Tuning a nanobody against a Deinococcus mRNA interferase

An asparagine in a loop of the Deinococcus mRNA interferase stood out at the site covered by this 126-residue nanobody, because two of the starting design's binding loops, CDR1 and CDR3, converged on it. All structures here were predicted, and every judgment of binding was computed from them rather than measured.

The target sequence: MAVGLIRRGDIFLTHFGPARAGEPDFKRPAVVITNNVANAKADAVTVIPLTSNLETLYDFQLLLPTERTGLNLDSKAQTELISCIAISRIGKHLGQVPADLMAELDARIRLHLAL

The starting nanobody: EVQLVESGGGLVQPGGSLRLSCAASGRTFSIPLMAWYRQAPGKGRELVAGISRLGFPFYADSVKGRFTISRDNAKNTLYLQMNSLRPEDTAVYYCAASDESDYDYSRGDERGYRYWGQGTLVTVSS

Computed backbone of the complex, before any changes:
Amino acid sequence: MAVGLIRRGDIFLTHFGPARAGEPDFKRPAVVITNNVANAKADAVTVIPLTSNLETLYDFQLLLPTERTGLNLDSKAQTELISCIAISRIGKHLGQVPADLMAELDARIRLHLAL
Amino acid sequence: EVQLVESGGGLVQPGGSLRLSCAASGRTFSIPLMAWYRQAPGKGRELVAGISRLGFPFYADSVKGRFTISRDNAKNTLYLQMNSLRPEDTAVYYCAASDESDYDYSRGDERGYRYWGQGTLVTVSS
């Protein structure tokens, strides 16, 4: 991945700490869903966090297998936890969601947001 | 805690086949990712193949089409079928396993595998 580029579909380790002190900081993989025009200019991106807890997969979520993404664990995209994240919270690149799965994720986003 | 034991290594001629096995024991609830790594003398350890708990395999480019990884979750056993072996496949082959907490690594990163076996030697030589 080119240095300094954040592209739609990239999966980064992302710090989901509180905006204020007092809550545990944690990190999770997250997929960038902000369009690439915005990604080139913004100091924040919109992401969907991932979890490896596959106990339940709701119809607005998407399975992201290691073999398709490069992640270390089979994961699901938690569309319901869509978040705006400052660029400074973006850590190491872990993988990428391929175009066909991004199209499926788009459908899950539209479903969950009633668009 | 997981313990991994490899078997099936040996001496084989170029073009031959071997099947490696890795038995996992201990606390082995559905290991999220299992992989084979190999290390040739004087070289770094490299990923050969991996397979997730859901059965999705991936391979290094150098072995695609020749090696097949599989796992039996009921027996907690990982396999590597190695066909069309070449002298450059000569290495110690290691079984590796991740843990549920190892989510912050890419699948090719050795640091994402918490448990490692002792290795089994494969020698491909005429």

That asparagine was target N72, counting straight along each chain rather than by an antibody numbering scheme. Nearby, the nanobody's CDR2 lay against target L63, P65, E67 and D74. Each mutant was made from the working design, the best so far, and compared with it.

The first mutant was L33D+Y105L. Binder L33 in CDR1 and Y105 in CDR3 both rested against target N72, and Y105 also shared a backbone-to-backbone hydrogen bond with it. Predicted affinity went down. No reliable binding pose emerged, so there were no new contacts to read. Burying a charge in place of leucine may have been costly, but either mutation could have been responsible.

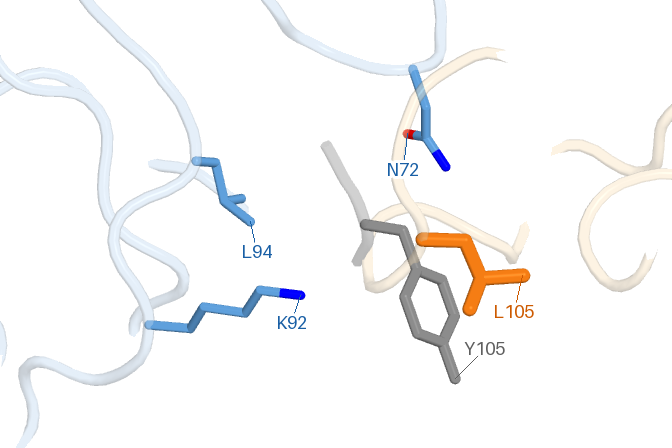
Y105L near target N72, K92 and L94, with the old side chain in gray, the new one in orange and target residues in blue. Each close-up shows one of several predicted models, with close polar atoms joined by dashes; a bond that most other predictions lack is treated as absent in the text.

S52P+D102W changed binder S52 in CDR2, which hydrogen-bonded to target D74, and D102 in CDR3, whose backbone bonded to target N72. Modeling suggested that the nanobody lost affinity. Its placement became uncertain. Proline lacks serine's hydroxyl and tryptophan needs much more room than aspartate, so both were plausible causes.

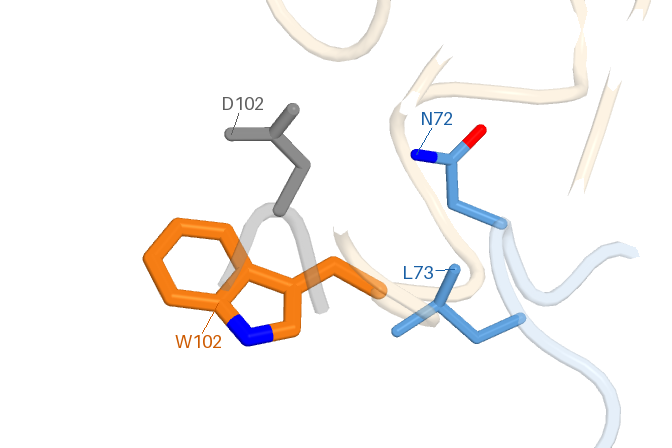
D102W laid onto the earlier design's pose, beside target N72 and L73.

In P32W+F58L, the CDR1 proline had been nestled against target L73, while the CDR2 phenylalanine had only grazed target T66 and E67. My read of the prediction was a probable loss in affinity. The complex did not settle convincingly. Tryptophan may have overfilled the proline's space, though its effect could not be separated from that of F58L.

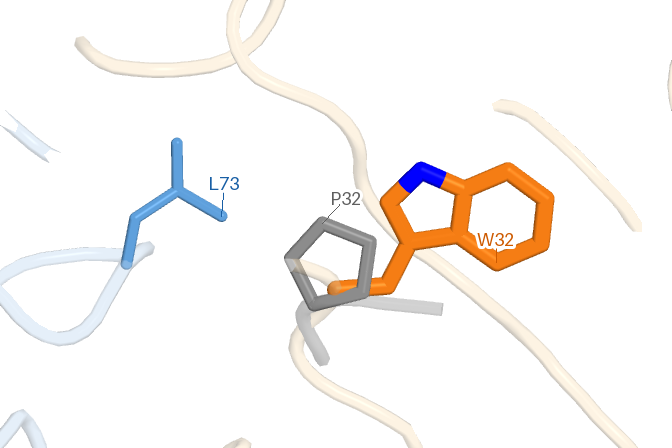
P32W beside target L73.

D104Y replaced a CDR3 aspartate that touched target L13 and hydrogen-bonded through its backbone to target K92. Against the working design, it was predicted to be a better binder. The tyrosine lay against target P29 and L73 and made hydrogen bonds to both the backbone and side chain of target S52. A ring tipped with a hydroxyl probably suited this mix of greasy and polar groups better than a short, charged side chain. D104Y was carried forward.

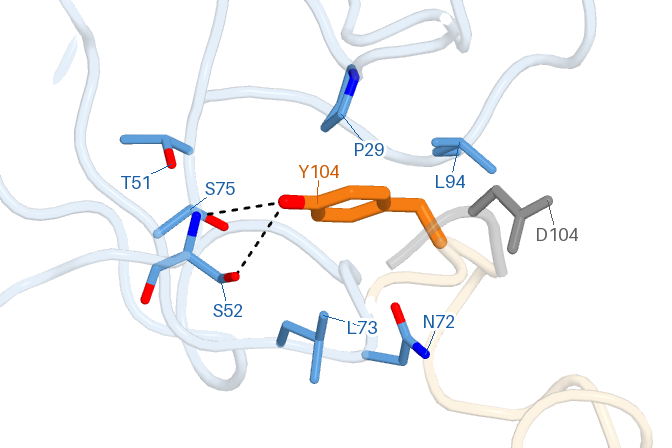
D104Y among target residues including P29, S52, N72 and L73.

L54S altered the binder's CDR2 leucine that leaned on target L63 and D74. The computed verdict was an impaired binder, and no dependable pose was found. Serine was probably too small and polar to replace a leucine-to-leucine contact.

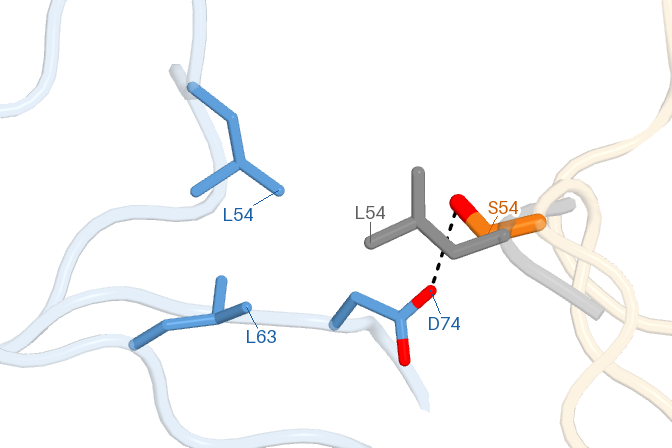
Binder mutation L54S near the target's own L54, L63 and D74.

S52T added a methyl group to the binder serine that hydrogen-bonded to target D74. This form was predicted to grip the target far less tightly. It could not be placed with confidence, even though threonine retains a hydroxyl. The extra branch may have crowded the site or turned that hydroxyl away, a reminder that similar residues need not be interchangeable.

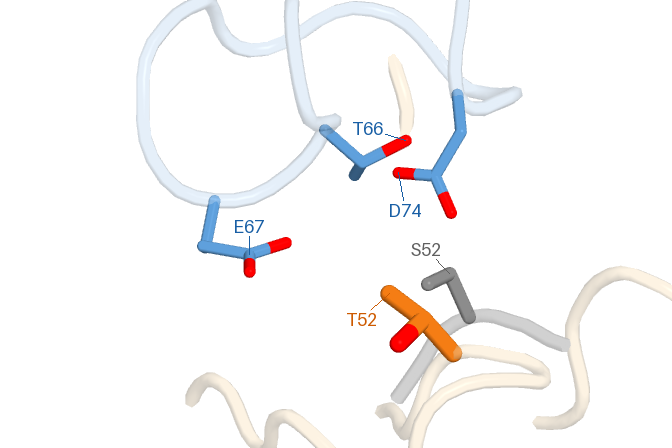
Binder mutation S52T with target T66, E67 and D74.

F56Y+Y105K changed the CDR2 ring lying on target P65 and E67, along with the CDR3 tyrosine whose backbone bonded to target N72. Computed affinity dropped, and the binding geometry was left unresolved. The added hydroxyl at 56 or the new charge at 105 might have fitted poorly. This mutant and the earlier one containing Y105L both hinted that the tyrosine mattered, but neither isolated it.

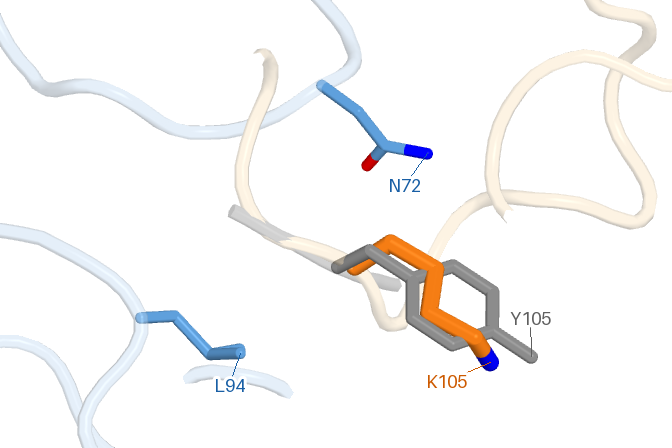
Y105K beside target N72 and L94.

R111S removed a CDR3 arginine whose positive charge sat near that of target K92. Modeling suggested that the nanobody kept about the same affinity. The serine made no lasting target contact, while binder Y105 regained its packing against target N72. Any repulsion had probably been mild, as it often is between flexible charges in water. The working design kept R111.

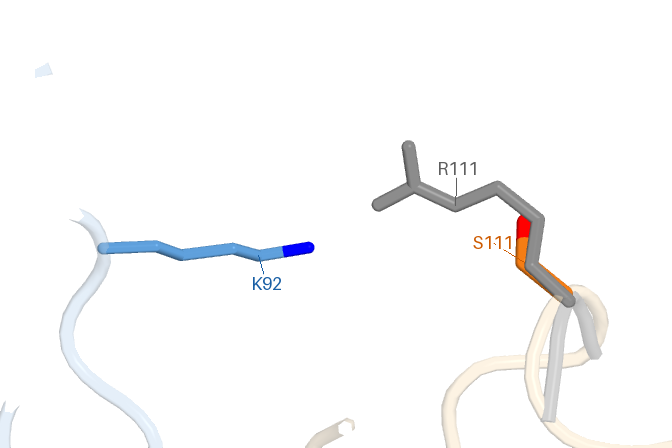
R111S near target K92.

L33T+D102G exchanged the CDR1 leucine resting on target N72 and the CDR3 aspartate, which by now only brushed target S52 and L73. I read this prediction as a large gain in affinity. T33 hydrogen-bonded to the backbone of target N72, while G102 just skimmed N72 and L73. Elsewhere, binder F56 reached target L63, and binder Y103 bonded to target R28. Binder Y104 traded its packing on target P29 for a backbone hydrogen bond to K92, and binder Y105 gave up a backbone hydrogen bond to the target N72 side chain.

Threonine probably satisfied a polar backbone group that a leucine side chain could not, and glycine may have let CDR3 settle more comfortably. Neither could be credited alone. Both joined D104Y in the working design.

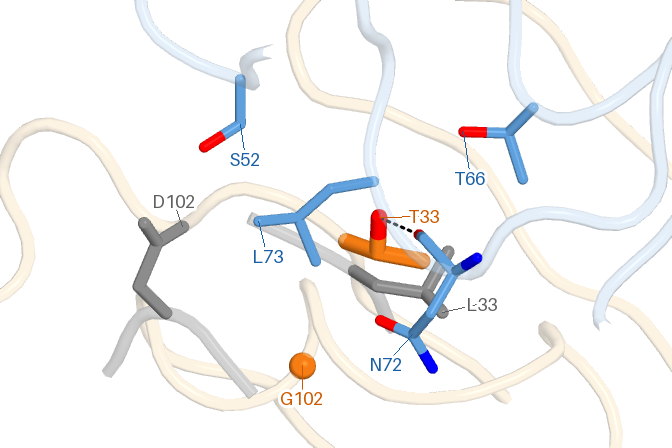
L33T+D102G with target S52, T66, N72 and L73.

S52N+L54V returned to CDR2, where binder S52 bonded to target D74 and binder L54 touched target L63 and D74. Compared with the new working design, it was predicted to be a far poorer binder. No trustworthy pose remained. Asparagine is longer than serine and valine shorter than leucine, so the result fitted the idea that this patch needed particular shapes as well as suitable polarity.

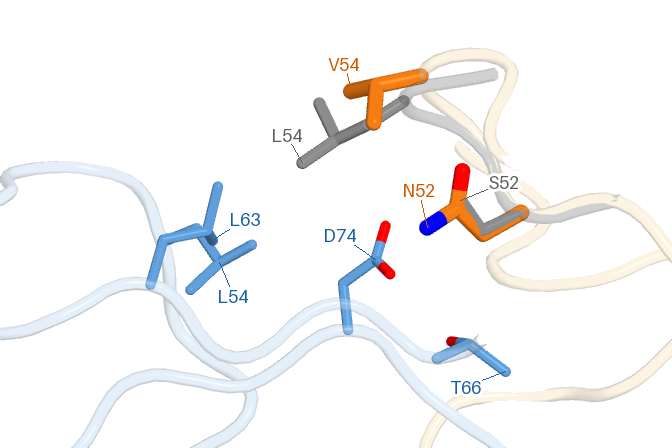
Binder mutations S52N+L54V laid onto the earlier design's pose, with target L54, L63, T66 and D74.

F58R replaced a CDR2 phenylalanine that now sat against target T66 and E67. The modeled verdict was a badly impaired binder, with no clear docking position. Although arginine could in principle pair with E67, the flat, nonpolar ring apparently offered more than an opposite charge did.

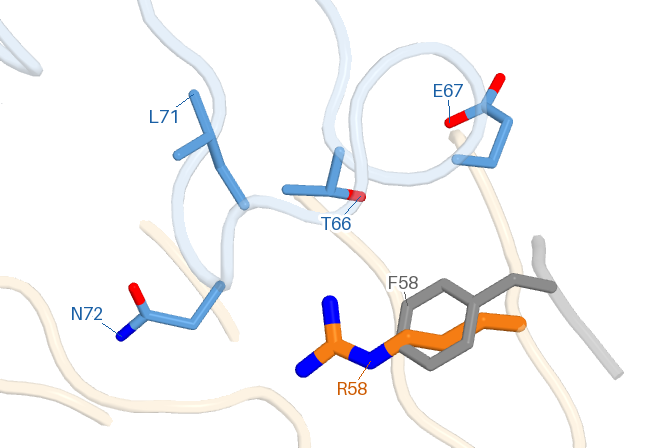
F58R near target T66, E67, L71 and N72.

G112Q put a side chain on a CDR3 glycine that made only glancing contact with target N72. This form was expected to hold the target much less tightly, and its pose was uncertain. So faint a contact did not explain the loss. Perhaps the loop needed glycine's backbone freedom, or had no room for glutamine.

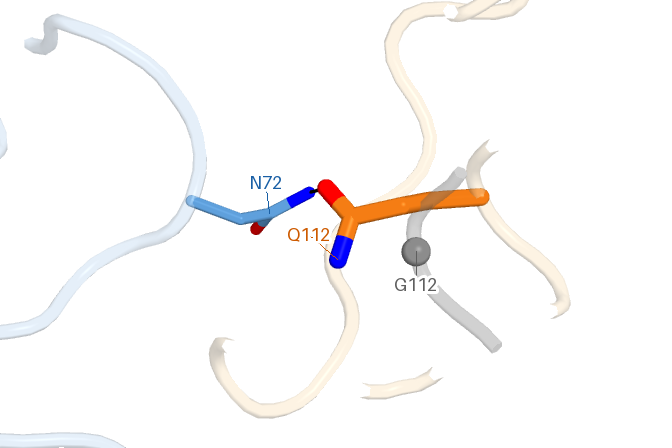
G112Q beside target N72.

In F56R+S106G, the CDR2 phenylalanine had covered target L63, P65 and E67, and the CDR3 serine had hydrogen-bonded to the backbone of target L94. Predicted affinity fell sharply. R56 still touched P65 and E67 and formed a salt bridge with E67, but it lost L63. G106 lost the hydrogen bond and merely brushed target G70, N72 and L94. The new charge pair apparently could not repay what the two mutations had removed.

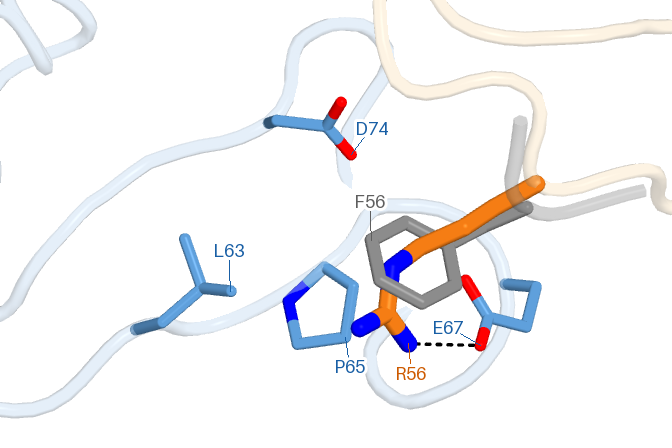
F56R with target L63, P65, E67 and D74.

P32A trimmed the CDR1 proline that pressed against target L73. Modeling suggested a large loss of affinity. Alanine made no consistent target contact, and binder Y103 lost its hydrogen bond to target R28, although the backbone of binder L54 gained one to target D74. Proline probably supplied both a nonpolar contact and a stiff loop shape, which would also fit the earlier result with tryptophan.

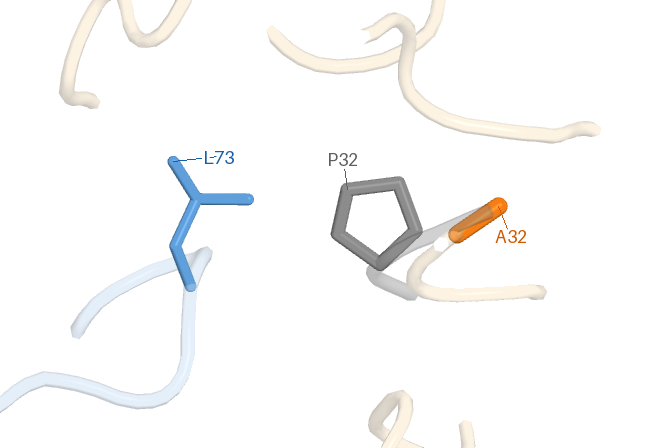
P32A beside target L73.

P32A+S106G removed both the proline resting on target L73 and the serine bonded to the backbone of target L94. My reading of the model was a steep loss in affinity. No convincing complex formed. Since P32A alone had already been very costly, this said little about S106G itself.

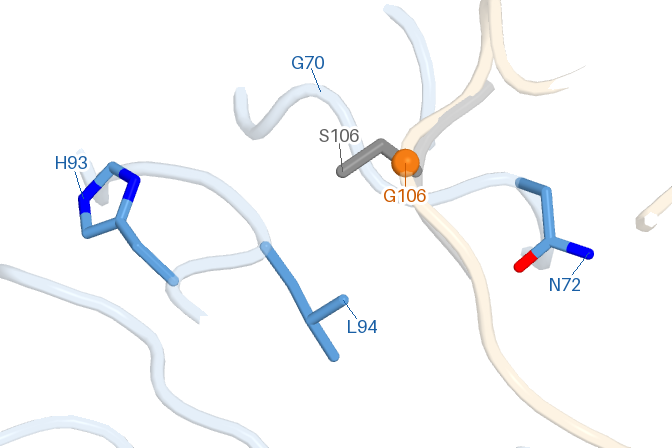
S106G near target G70, N72, H93 and L94.

The best design overall carried L33T+D102G+D104Y. It was predicted to bind far better than the starting nanobody, with a confidently modeled interface.

Its sequence: EVQLVESGGGLVQPGGSLRLSCAASGRTFSIPTMAWYRQAPGKGRELVAGISRLGFPFYADSVKGRFTISRDNAKNTLYLQMNSLRPEDTAVYYCAASDESGYYYSRGDERGYRYWGQGTLVTVSS

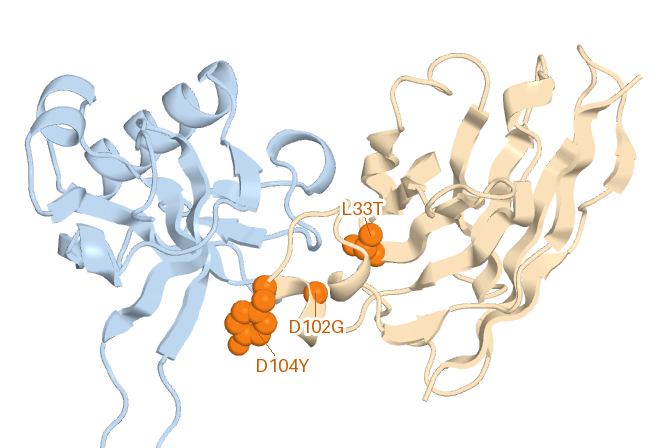
The whole final complex, with the target in pale blue, the nanobody in pale orange and side chains that differ from the start as orange spheres.

What the predictions favored against this target was hydrogen bonding to its backbone, surrounded by close packing. Binder T33 and Y105 bonded to the backbone of target N72, binder S106 to that of L94, and binder R107 to that of T66, E67 and G70. Tyrosines suited the neighboring mixed surface. Binder Y103 bonded to target R28 and lay against P29 and L50 through S52, while binder Y104 ended up against target L13 and K27. A small polar residue at binder position 33 and glycine at 102 were favored as a pair.

Elsewhere on the binder, the predictions favored keeping proline at 32 against target L73, serine at 52 for target D74, leucine at 54 against target L63, phenylalanines at 56 and 58 over target P65 to E67, and glycine at 112. They argued against swapping those rings for arginine to reach E67, though only position 58 was tested alone, and against even modest reshaping at 32 or 52. Removing the like charge near target K92 brought no predicted benefit.